User: I'd like to learn what makes a small protein binder better against one target, edit by edit. The target is the isocitrate dehydrogenase kinase/phosphatase-domain containing protein from Gammaproteobacteria, and the binder is a minibinder of 64 residues.
Target sequence: KSEFYRALINHLATTDDQFIMAPGVRGMVMSVFTLPGFNTVFKIIKDRYSPSKNVNRATVIEKYRLVKSVDRVGRMADTQEFADFRFPLSKFEPECLAELLEVAAGTVEVEGDTVLIRHCWTERRMTPLNLYLDNANPAQVREALEDYGLAIKQLAAANIFPGDMLLKNFGVTRHGRVVFYDYDEICFLTEANFRHIPAPRTPEDEMASEPTRRV
Starting binder sequence: MIIIIYFELDLDYPSDFSSDDDDDFSDDEVYYFSSSTDDDGKSVDLYFRRINGLFYLNIKIIIR

In silico complex, binder last:
């Protein structure tokens, strides 16, 4: 058993905290649930995925393991992979458990008074960048977006392409640092298909309404 | 609000971009463009340009 698992079980044993579905937009591939008092989100692969994305369980596992192999820049969420978590049934909010059993019955099952989660990842809880910006003052917005740009620069320098630059796929840590945490389409930058990408607009065209800044 | 952020990338990539027999340093600029819009109208445009073996990254972010 890991030191993390022991801390988690101790938290459940010593508090009234319960697992709930994580707030926010539901993902297409992953189901995310959390303990409000334990600063951790738990991610599991749903039983179903979009055929148009050609995504399956093996592909998702491969992308998460890619994160572990290349995270030298500190711009990807620190994830840990676990097998066979067992938690008391009483520690799940009923609506949370019902949803997990509905969308991930291949991974989540109830054994007597215990919930078994066969495979999941854990990450530190963060505020999605798009939500962070909605509540930030102008100085905070600029600082977060500059850090977002720096995160993309650092990932690109490490040959990492997030696949999708939606702000909601990045999070803001409690220390104000922007990290990438939605790995559904991550790949190596050298593997991105430049031949199919339309010519981008020039930086001068984009600067008509804003000054240019180097970060 | 529109924020434009410009970077010069320091590249130590393998030479996959330059092909295995290509010595032409005056190749055409290679661009990658990505445009994403959140449900709440925030959008990000991202461009890579390659000029003489150096990559440049521009990010345009629009918040309404």
């Amino acid at each position: 058993k890991s030191e993390f698992y022991r801390a988690l079980i101790n938290h459940l044993a010593t508090t009234d905290d319960q697992f709930i579905m994580a707030p926010g937009v539901r993902g297409m591939v992953m189901s995310v649930f959390t303990l409000p008092g334990f600063n951790t989100v738990f991610k599991i692969i749903k039983d179903r995925y979009s055929p148009s994305k050609n995504v399956n369980r093996a592909t998702v596992i491969e992308k998460y393991r890619l994160v572990k192999s290349v995270d030298r820049v500190g711009r990807m969420a620190d994830t840990q992979e676990f097998a066979d978590f067992r938690f008391p049934l009483s520690k799940f909010e009923p609506e949370c458990l019902a949803e997990l059993l509905e969308v991930a019955a291949g991974t989540v099952e109830v054994e007597g008074d215990t919930v078994l989660i066969r495979h999941c990842w854990t990450e530190r809880r963060m505020t999605p960048l798009n939500l962070y910006l909605d509540n930030a003052n102008p100085a905070q917005v600029r600082e977060a977006l500059e850090d977002y740009g720096l995160a993309i620069k650092q990932l690109a320098a490490a040959n990492i392409f997030p696949g999708d630059m939606l702000l909601k796929n990045f999070g803001v840590t409690r220390h104000g640092r922007v990290v990438f945490y939605d790995y559904d389409e991550i790949c190596f930058l050298t593997e991105a298909n430049f031949r199919h990408i339309p010519a981008p607009r020039t930086p001068e065209d984009e600067m008509a309404s804003e000054p240019t800044r180097r970060v | 609000m529109i924020i434009i952020i410009y970077f010069e990338l320091d590249l130590d990539y393998p030479s996959d971009f330059s092909s295995d027999d290509d010595d032409d340093f005056s190749d055409d600029e290679v661009y990658y463009f990505s445009s994403s819009t959140d449900d709440d109208g925030k959008s990000v445009d991202l461009y890579f340009r390659r000029i003489n073996g150096l990559f440049y990254l521009n990010i345009k972010i629009i918040i309404r």
Which part of the target matters here?

Advisor: The site combines helices and loops. Its helices offer greasy residues such as Leu145, Ile152, Ala156 and Leu167, with charged Asp134 and Lys153 among them. Its loops include Phe161 to Leu166 and Ala192 to Ile197, a stretch holding Phe194, Arg195 and His196. All the structures and outcomes we discuss are computed: each edit is judged by how convincing the modelled interface looks, not by a measurement. For the starting binder, the prediction doesn't settle on any way of docking, so it is the working design but has no contacts we can trust.

User: Trial 1 puts proline in place of Ile3, in the first strand, and glutamate in place of Asp45, in the third. What happens?

Advisor: Neither old residue has a dependable contact to lose. The pair ranks worse, and the starting design stays. There is still no reliable docking, so contacts can't explain the result. Proline is generally a poor fit within a strand, which may contribute, but the two edits aren't separated.

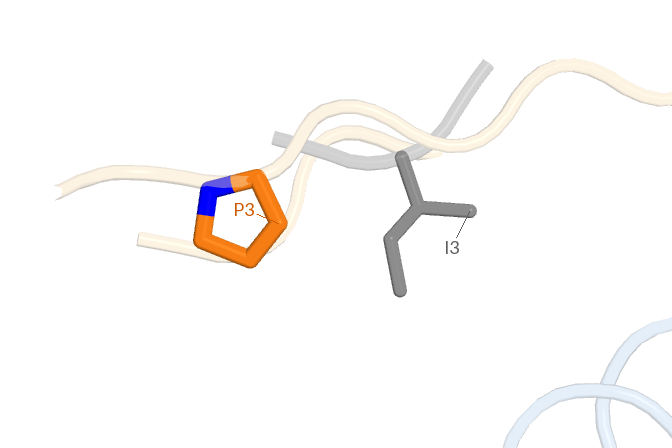
Proline in place of Ile3, with the old binder laid onto the new pose; old side chain gray, new one orange, and no target residue close enough to be drawn. Each close-up shows one of several predicted models, with close polar atoms joined by dashes; a bond that most other predictions lack is treated as absent in the text.

User: Trial 2 is a single edit, threonine in place of Phe33 in the second strand. Does losing that aromatic ring matter?

Advisor: Phe33 has no trustworthy contact beforehand. The variant ranks about level with the working design, so the edit isn't carried forward. Without a settled pose, this says little about what position 33 needs.

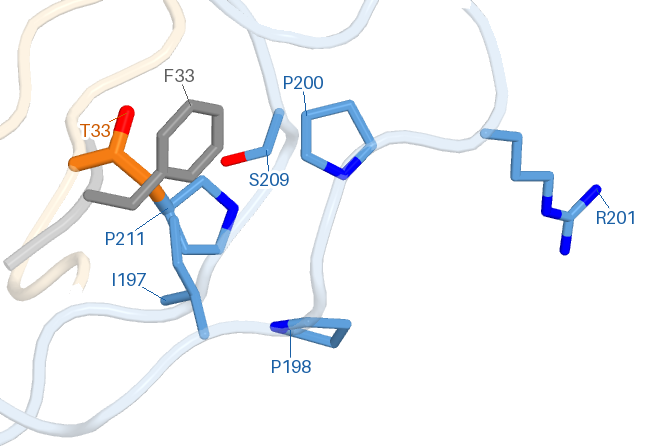
Threonine in place of Phe33, with target residues Ile197, Pro198, Pro200, Arg201, Ser209 and Pro211.

User: Trial 3 makes the first strand more polar, with aspartate in place of Ile4 and glutamine in place of Leu9.

Advisor: Again, the old residues have no firm contacts. This variant is predicted to bind more weakly, and the working design is unchanged. Both edits swap a greasy side chain for a polar or charged one, which may not suit this strand, though no reliable contact shows it.

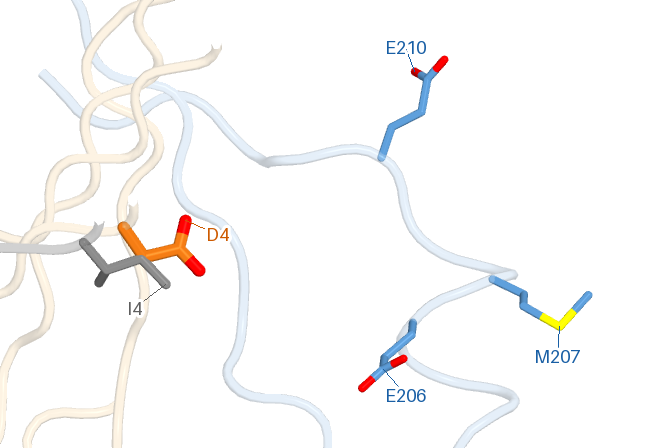
Aspartate in place of Ile4, with target residues Glu206, Met207 and Glu210.

User: In trial 4, lysine comes in place of Tyr13, in a loop, and valine in place of Phe48, in the third strand.

Advisor: What either aromatic residue touches is unknown at this stage. The double edit ranks worse and is dropped. Two aromatic rings disappear together, and with no settled docking, neither loss can be singled out.

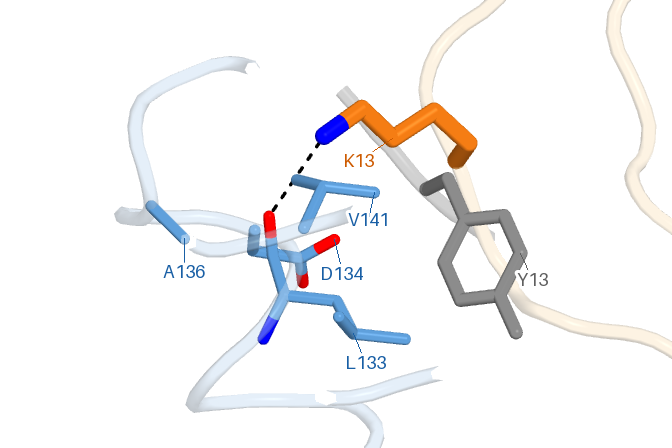
Lysine in place of Tyr13, with the old binder laid onto the new pose and target residues Leu133, Asp134, Ala136 and Val141.

User: Trial 5 tries phenylalanine in place of Ile5, in the first strand, and leucine in place of Tyr32, in the second. Both positions stay greasy or nearly so.

Advisor: Neither old side chain has a dependable contact. The variant is predicted to bind far more tightly and becomes the working design. A confident interface now appears: Phe5 rests against Leu145, Glu146 and Gly149, while Leu32 sits against Phe161, Ala192 and Phe194. Greasy side chains plausibly suit these largely greasy surroundings, but the edits arrive together, so neither earns the credit alone.

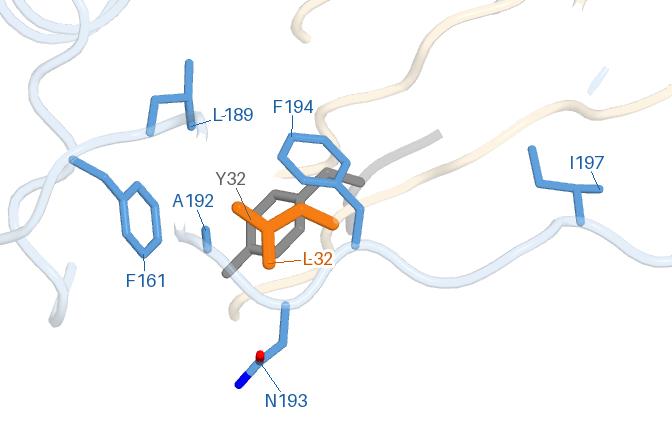
Leucine in place of Tyr32, with target residues Phe161, Leu189, Ala192, Asn193, Phe194 and Ile197.

User: So Phe5 and Leu32 are kept. Trial 6 puts histidine in place of Tyr6 and glutamate in place of Phe7, both in the first strand.

Advisor: Tyr6 only grazes Thr212, whereas Phe7 lies against Gly149 and Lys153. The double edit ranks far worse, and the working design stands. The docking is no longer resolved. Glutamate could in principle attract Lys153, so the outcome hints that Phe7's greasy bulk matters more, although histidine changes at the same time.

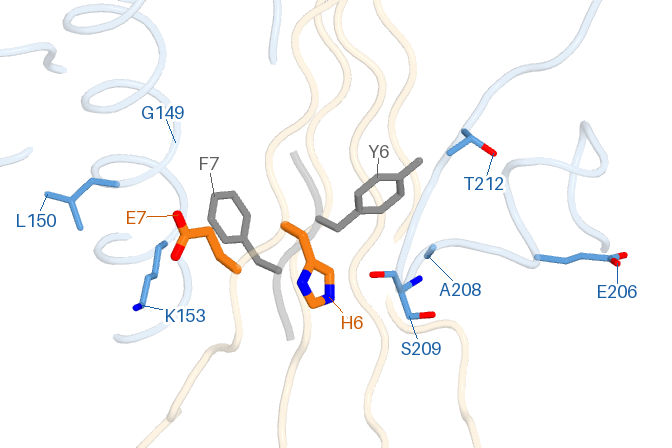
Glutamate in place of Phe7 and histidine in place of Tyr6, with target residues Gly149, Leu150, Lys153, Glu206, Ala208, Ser209 and Thr212.

User: Trial 7 returns to position 4 with one edit, lysine in place of Ile4.

Advisor: In the working design, Ile4 packs against the target's Arg214. With lysine there, binding is predicted to be far weaker, so Ile4 remains. No confident interface survives. Likely, a charged side chain suits this spot less well than a greasy one; here the new charge also matches that of Arg214.

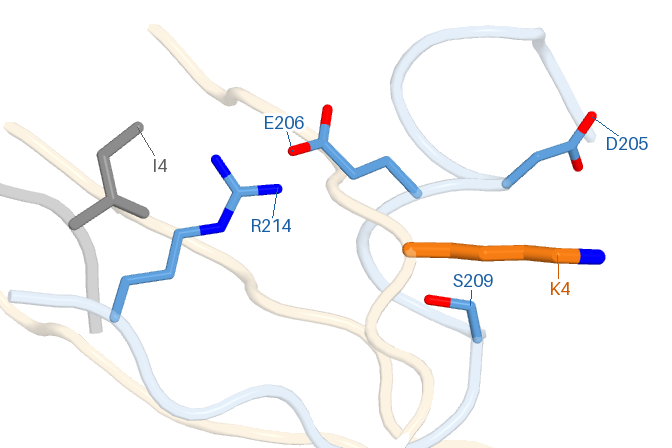
Lysine in place of Ile4, laid onto the earlier design's pose, with target residues Asp205, Glu206, Ser209 and Arg214.

User: Trial 8 is also a single edit: valine in place of Tyr31, in the second strand.

Advisor: Tyr31 covers Arg195, His196 and Ile197, and its backbone hydrogen-bonds with the backbone of Arg195. The valine variant ranks worse and isn't kept. The pose shifts: Val31 merely grazes Asn193, Phe194 and Arg195, and nearby Glu29 loses its backbone hydrogen bond with Ile197. Valine is smaller and has no ring, so it probably covers this loop less well.

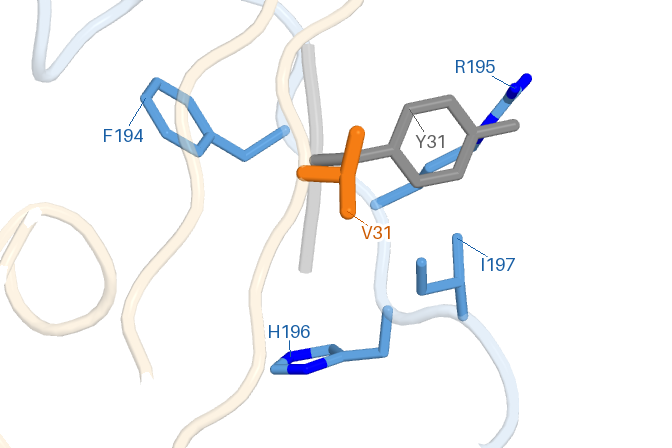
Valine in place of Tyr31, with target residues Phe194, Arg195, His196 and Ile197.

User: Trial 9 pairs lysine in place of Ser18, in a loop, with isoleucine in place of Arg49, in the third strand.

Advisor: Ser18 has no lasting contact with the target, and Arg49 just brushes Ile197. The pair ranks better and becomes the working design. Yet Lys18 also lacks a steady contact, and Ile49 touches Ile197 as lightly as arginine does. Elsewhere, Ile51 gains packing on Ile197 while Leu9 loses its packing on Lys153. These contacts don't clearly explain the gain, nor show which edit matters.

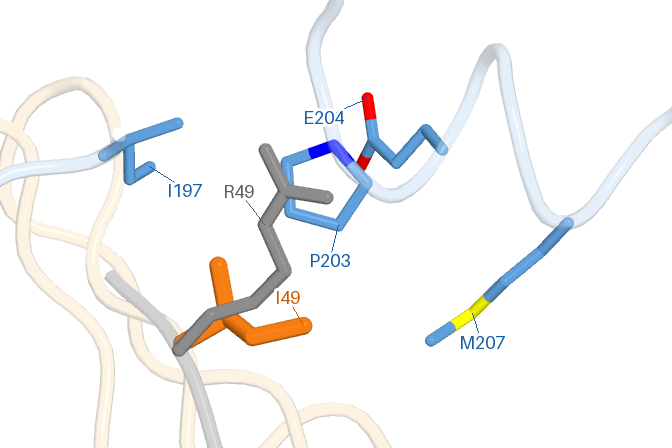
Isoleucine in place of Arg49, with target residues Ile197, Pro203, Glu204 and Met207.

User: With Lys18 and Ile49 in place, trial 10 tests two third-strand edits: arginine in place of Lys42 and tryptophan in place of Phe48.

Advisor: Lys42 forms a salt bridge with Asp134 and packs on Asn130, Leu133 and Leu167. Phe48 fills in among Ala156, Phe161, Leu189 and Phe194. Together, the edits are predicted to bind more weakly, so neither is carried forward. Arg42 keeps the salt bridge and adds a hydrogen bond to the backbone of Asn130, but Trp48 loses Phe161. Leu32 also loses Ala192, and Ser36 and Val44 lose Met165. Tryptophan may be too large here, though the pairing leaves that open.

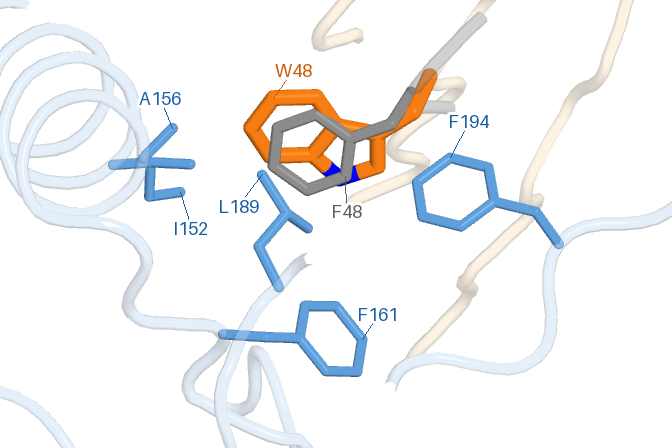
Tryptophan in place of Phe48, with target residues Ile152, Ala156, Phe161, Leu189 and Phe194.

User: Trial 11 tries arginine in place of Ile4, along with valine in place of Ile59, in the fourth strand.

Advisor: Ile4 now has no steady contact, while Ile59 packs on Ile152. The variant ranks worse, leaving the working design as it is. Arg4 finds no lasting partner, and Val59 only skims Tyr148. Some contacts appear, including Leu9 on Lys153, but Phe5 loses Gly149 and Tyr13 loses a hydrogen bond to the backbone of Ala156. Valine's smaller size could account for the lost Ile152 contact; the overall drop can't be assigned to either edit.

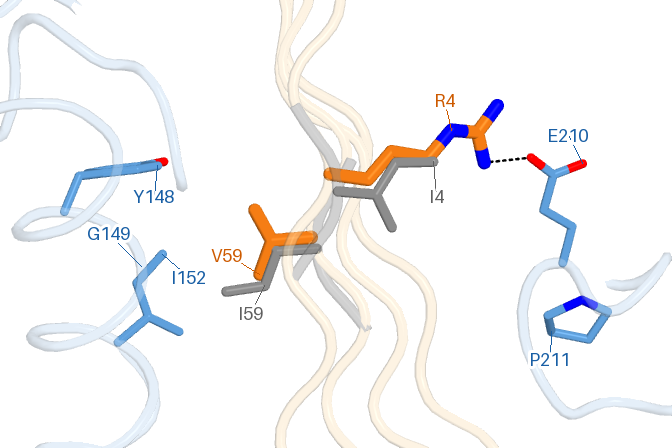
Valine in place of Ile59 and arginine in place of Ile4, with target residues Tyr148, Gly149, Ile152, Glu210 and Pro211.

User: Trial 12 repeats valine in place of Ile59, now with alanine in place of Leu9 in the first strand.

Advisor: Leu9 lightly touches Lys153 and Ala156, and Ile59 packs on Ile152. This combination ranks far worse and is discarded. The model no longer finds a dependable docking. Trimming two greasy side chains at once may cost too much, but the trial can't divide the blame.

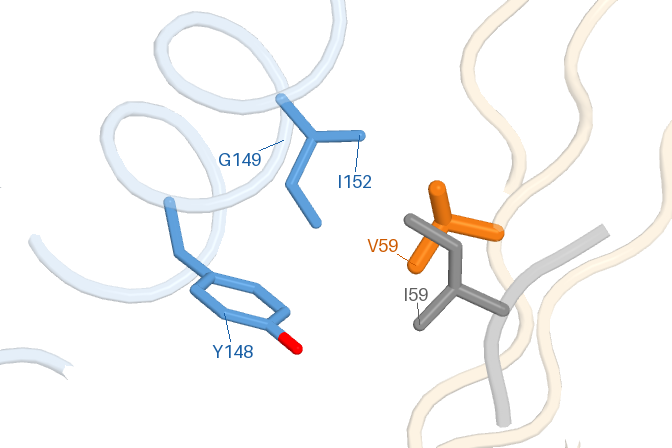
Valine in place of Ile59, with target residues Tyr148, Gly149 and Ile152.

User: Trial 13 uses methionine twice, in place of Leu32 in the second strand and Ile61 in the fourth.

Advisor: Leu32 packs on Phe161, Ala192 and Phe194; Ile61 packs on Leu145 and Tyr148. The double edit is predicted to bind far more weakly, and both old residues stay. The interface is no longer confidently placed. Methionine is greasy too, so polarity doesn't explain the fall, and there are no reliable new contacts to consult.

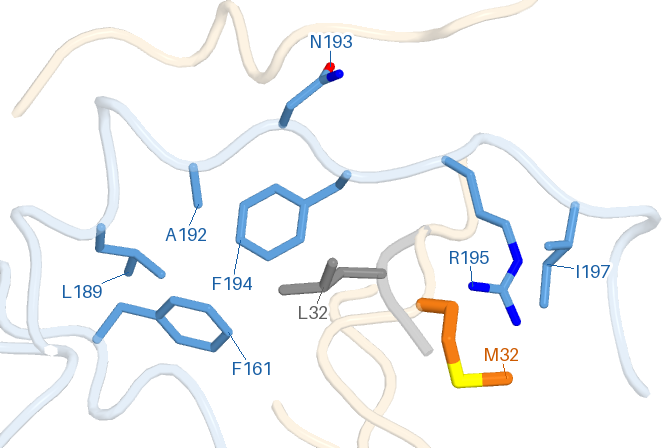
Methionine in place of Leu32, with target residues Phe161, Leu189, Ala192, Asn193, Phe194, Arg195 and Ile197.

User: Trial 14 changes only position 9, with threonine in place of Leu9.

Advisor: Leu9 makes just light contact with Lys153 and Ala156. The threonine variant ranks better and becomes the working design. Thr9 packs on Lys153 and hydrogen-bonds to it, which may suit that charged residue better than leucine does. The pose also shifts: Leu11 gains Lys153, Asp38 gains Leu166 and Phe55 gains Leu189, while Met1, Ile3 and Phe5 each lose a contact. The gain may therefore not be wholly local.

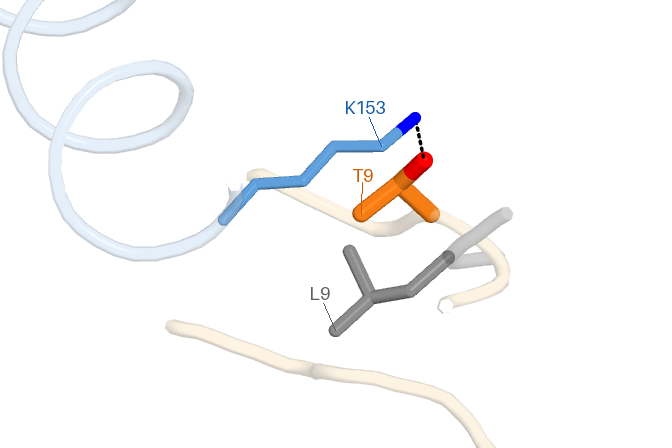
Threonine in place of Leu9, with the old binder laid onto the new pose and target residue Lys153.

User: Thr9 is kept, then. Trial 15 goes back to position 31, with isoleucine in place of Tyr31.

Advisor: Tyr31 packs on Arg195 and Ile197, and its backbone still pairs with that of Arg195. With isoleucine, the design ranks far worse, so the tyrosine stays. The pose moves, Ile31 packs only on Phe194, and the backbone bonds to Arg195 and Ile197 are gone. As with valine, the likely shortfall is a smaller side chain without a ring.

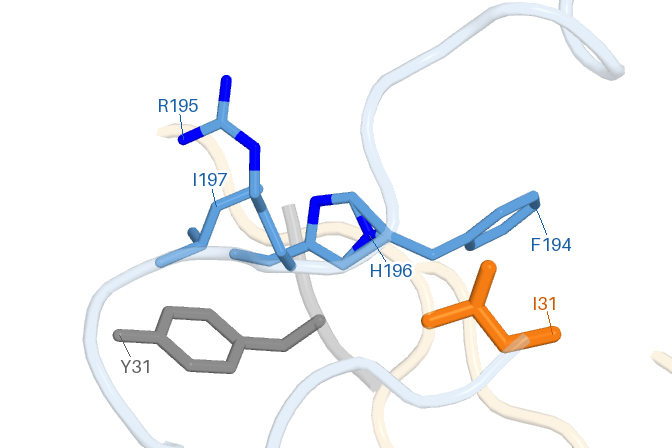
Isoleucine in place of Tyr31, with target residues Phe194, Arg195, His196 and Ile197.

User: Trial 16 combines lysine in place of Ile4 with tryptophan in place of Ser34, in the second strand.

Advisor: Ile4 has no steady contact, and Ser34 slightly touches Gly163 and Met165. The pair is predicted to bind far more weakly, and the working design is retained. No trustworthy docking remains. Lysine at position 4 already fares badly alone in an earlier design, so this trial can't tell us whether tryptophan at 34 does harm.

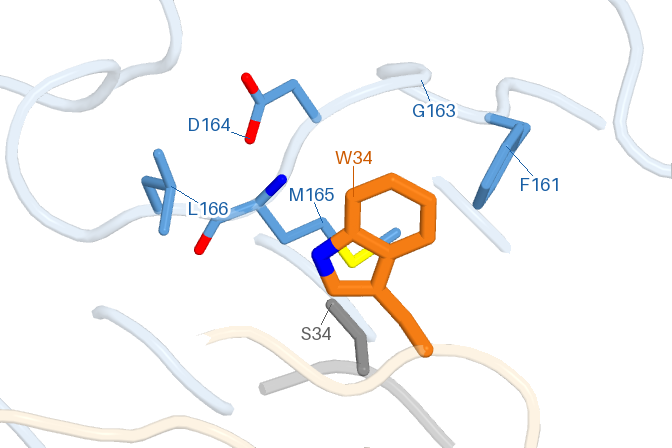
Tryptophan in place of Ser34, with target residues Phe161, Gly163, Asp164, Met165 and Leu166.

User: Which design is best overall, and how does it differ from the start?

Advisor: It is the one from trial 14, with Phe5, Thr9, Lys18, Leu32 and Ile49. It ranks far better than the start, and its modelled interface is confident, though whether it really binds is unknown.
Best design sequence: MIIIFYFETDLDYPSDFKSDDDDDFSDDEVYLFSSSTDDDGKSVDLYFIRINGLFYLNIKIIIR

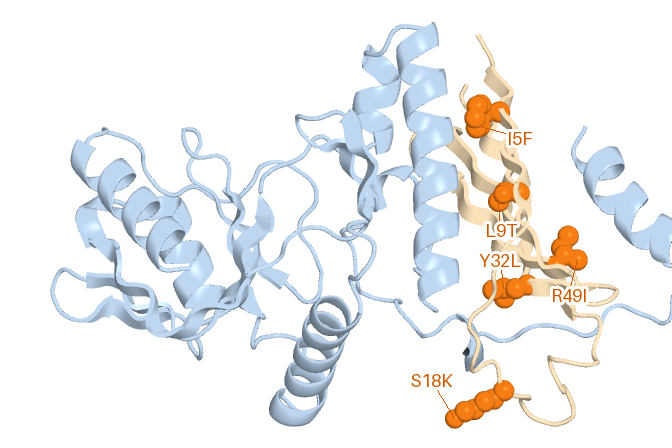
The whole complex, target pale blue and binder pale orange, with the side chains that differ from the start as orange spheres.

User: What does this target want from a binder?

Advisor: The predictions favor greasy side chains along much of the interface. Phe5 and Phe7 meet the helix around Leu145 to Gly149, and Ile59 and Leu57 meet Ile152. Leu32 and Phe48 fill the area around Phe161 and Phe194. Valine and tryptophan at 48 both rank worse, as does methionine at 32, but always alongside another edit.

The clearest single-edit lesson is Tyr31: beside Arg195 and Ile197, the predictions favor its large aromatic side chain over valine or isoleucine. At position 9, near Lys153, they favor small, polar threonine over leucine. Position 4 should stay greasy: lysine loses alone, and aspartate and arginine lose in pairs.

Charge is favored where it has a partner. Lys42 forms a salt bridge with Asp134, while the binder's Asp40 sits close to that same acidic residue, an untested like-charge clash worth avoiding. Ser36 shows a polar residue can also fit, through its hydrogen bond to Asp164. The benefit of Lys18 and Ile49 remains unexplained, so it offers no firm rule.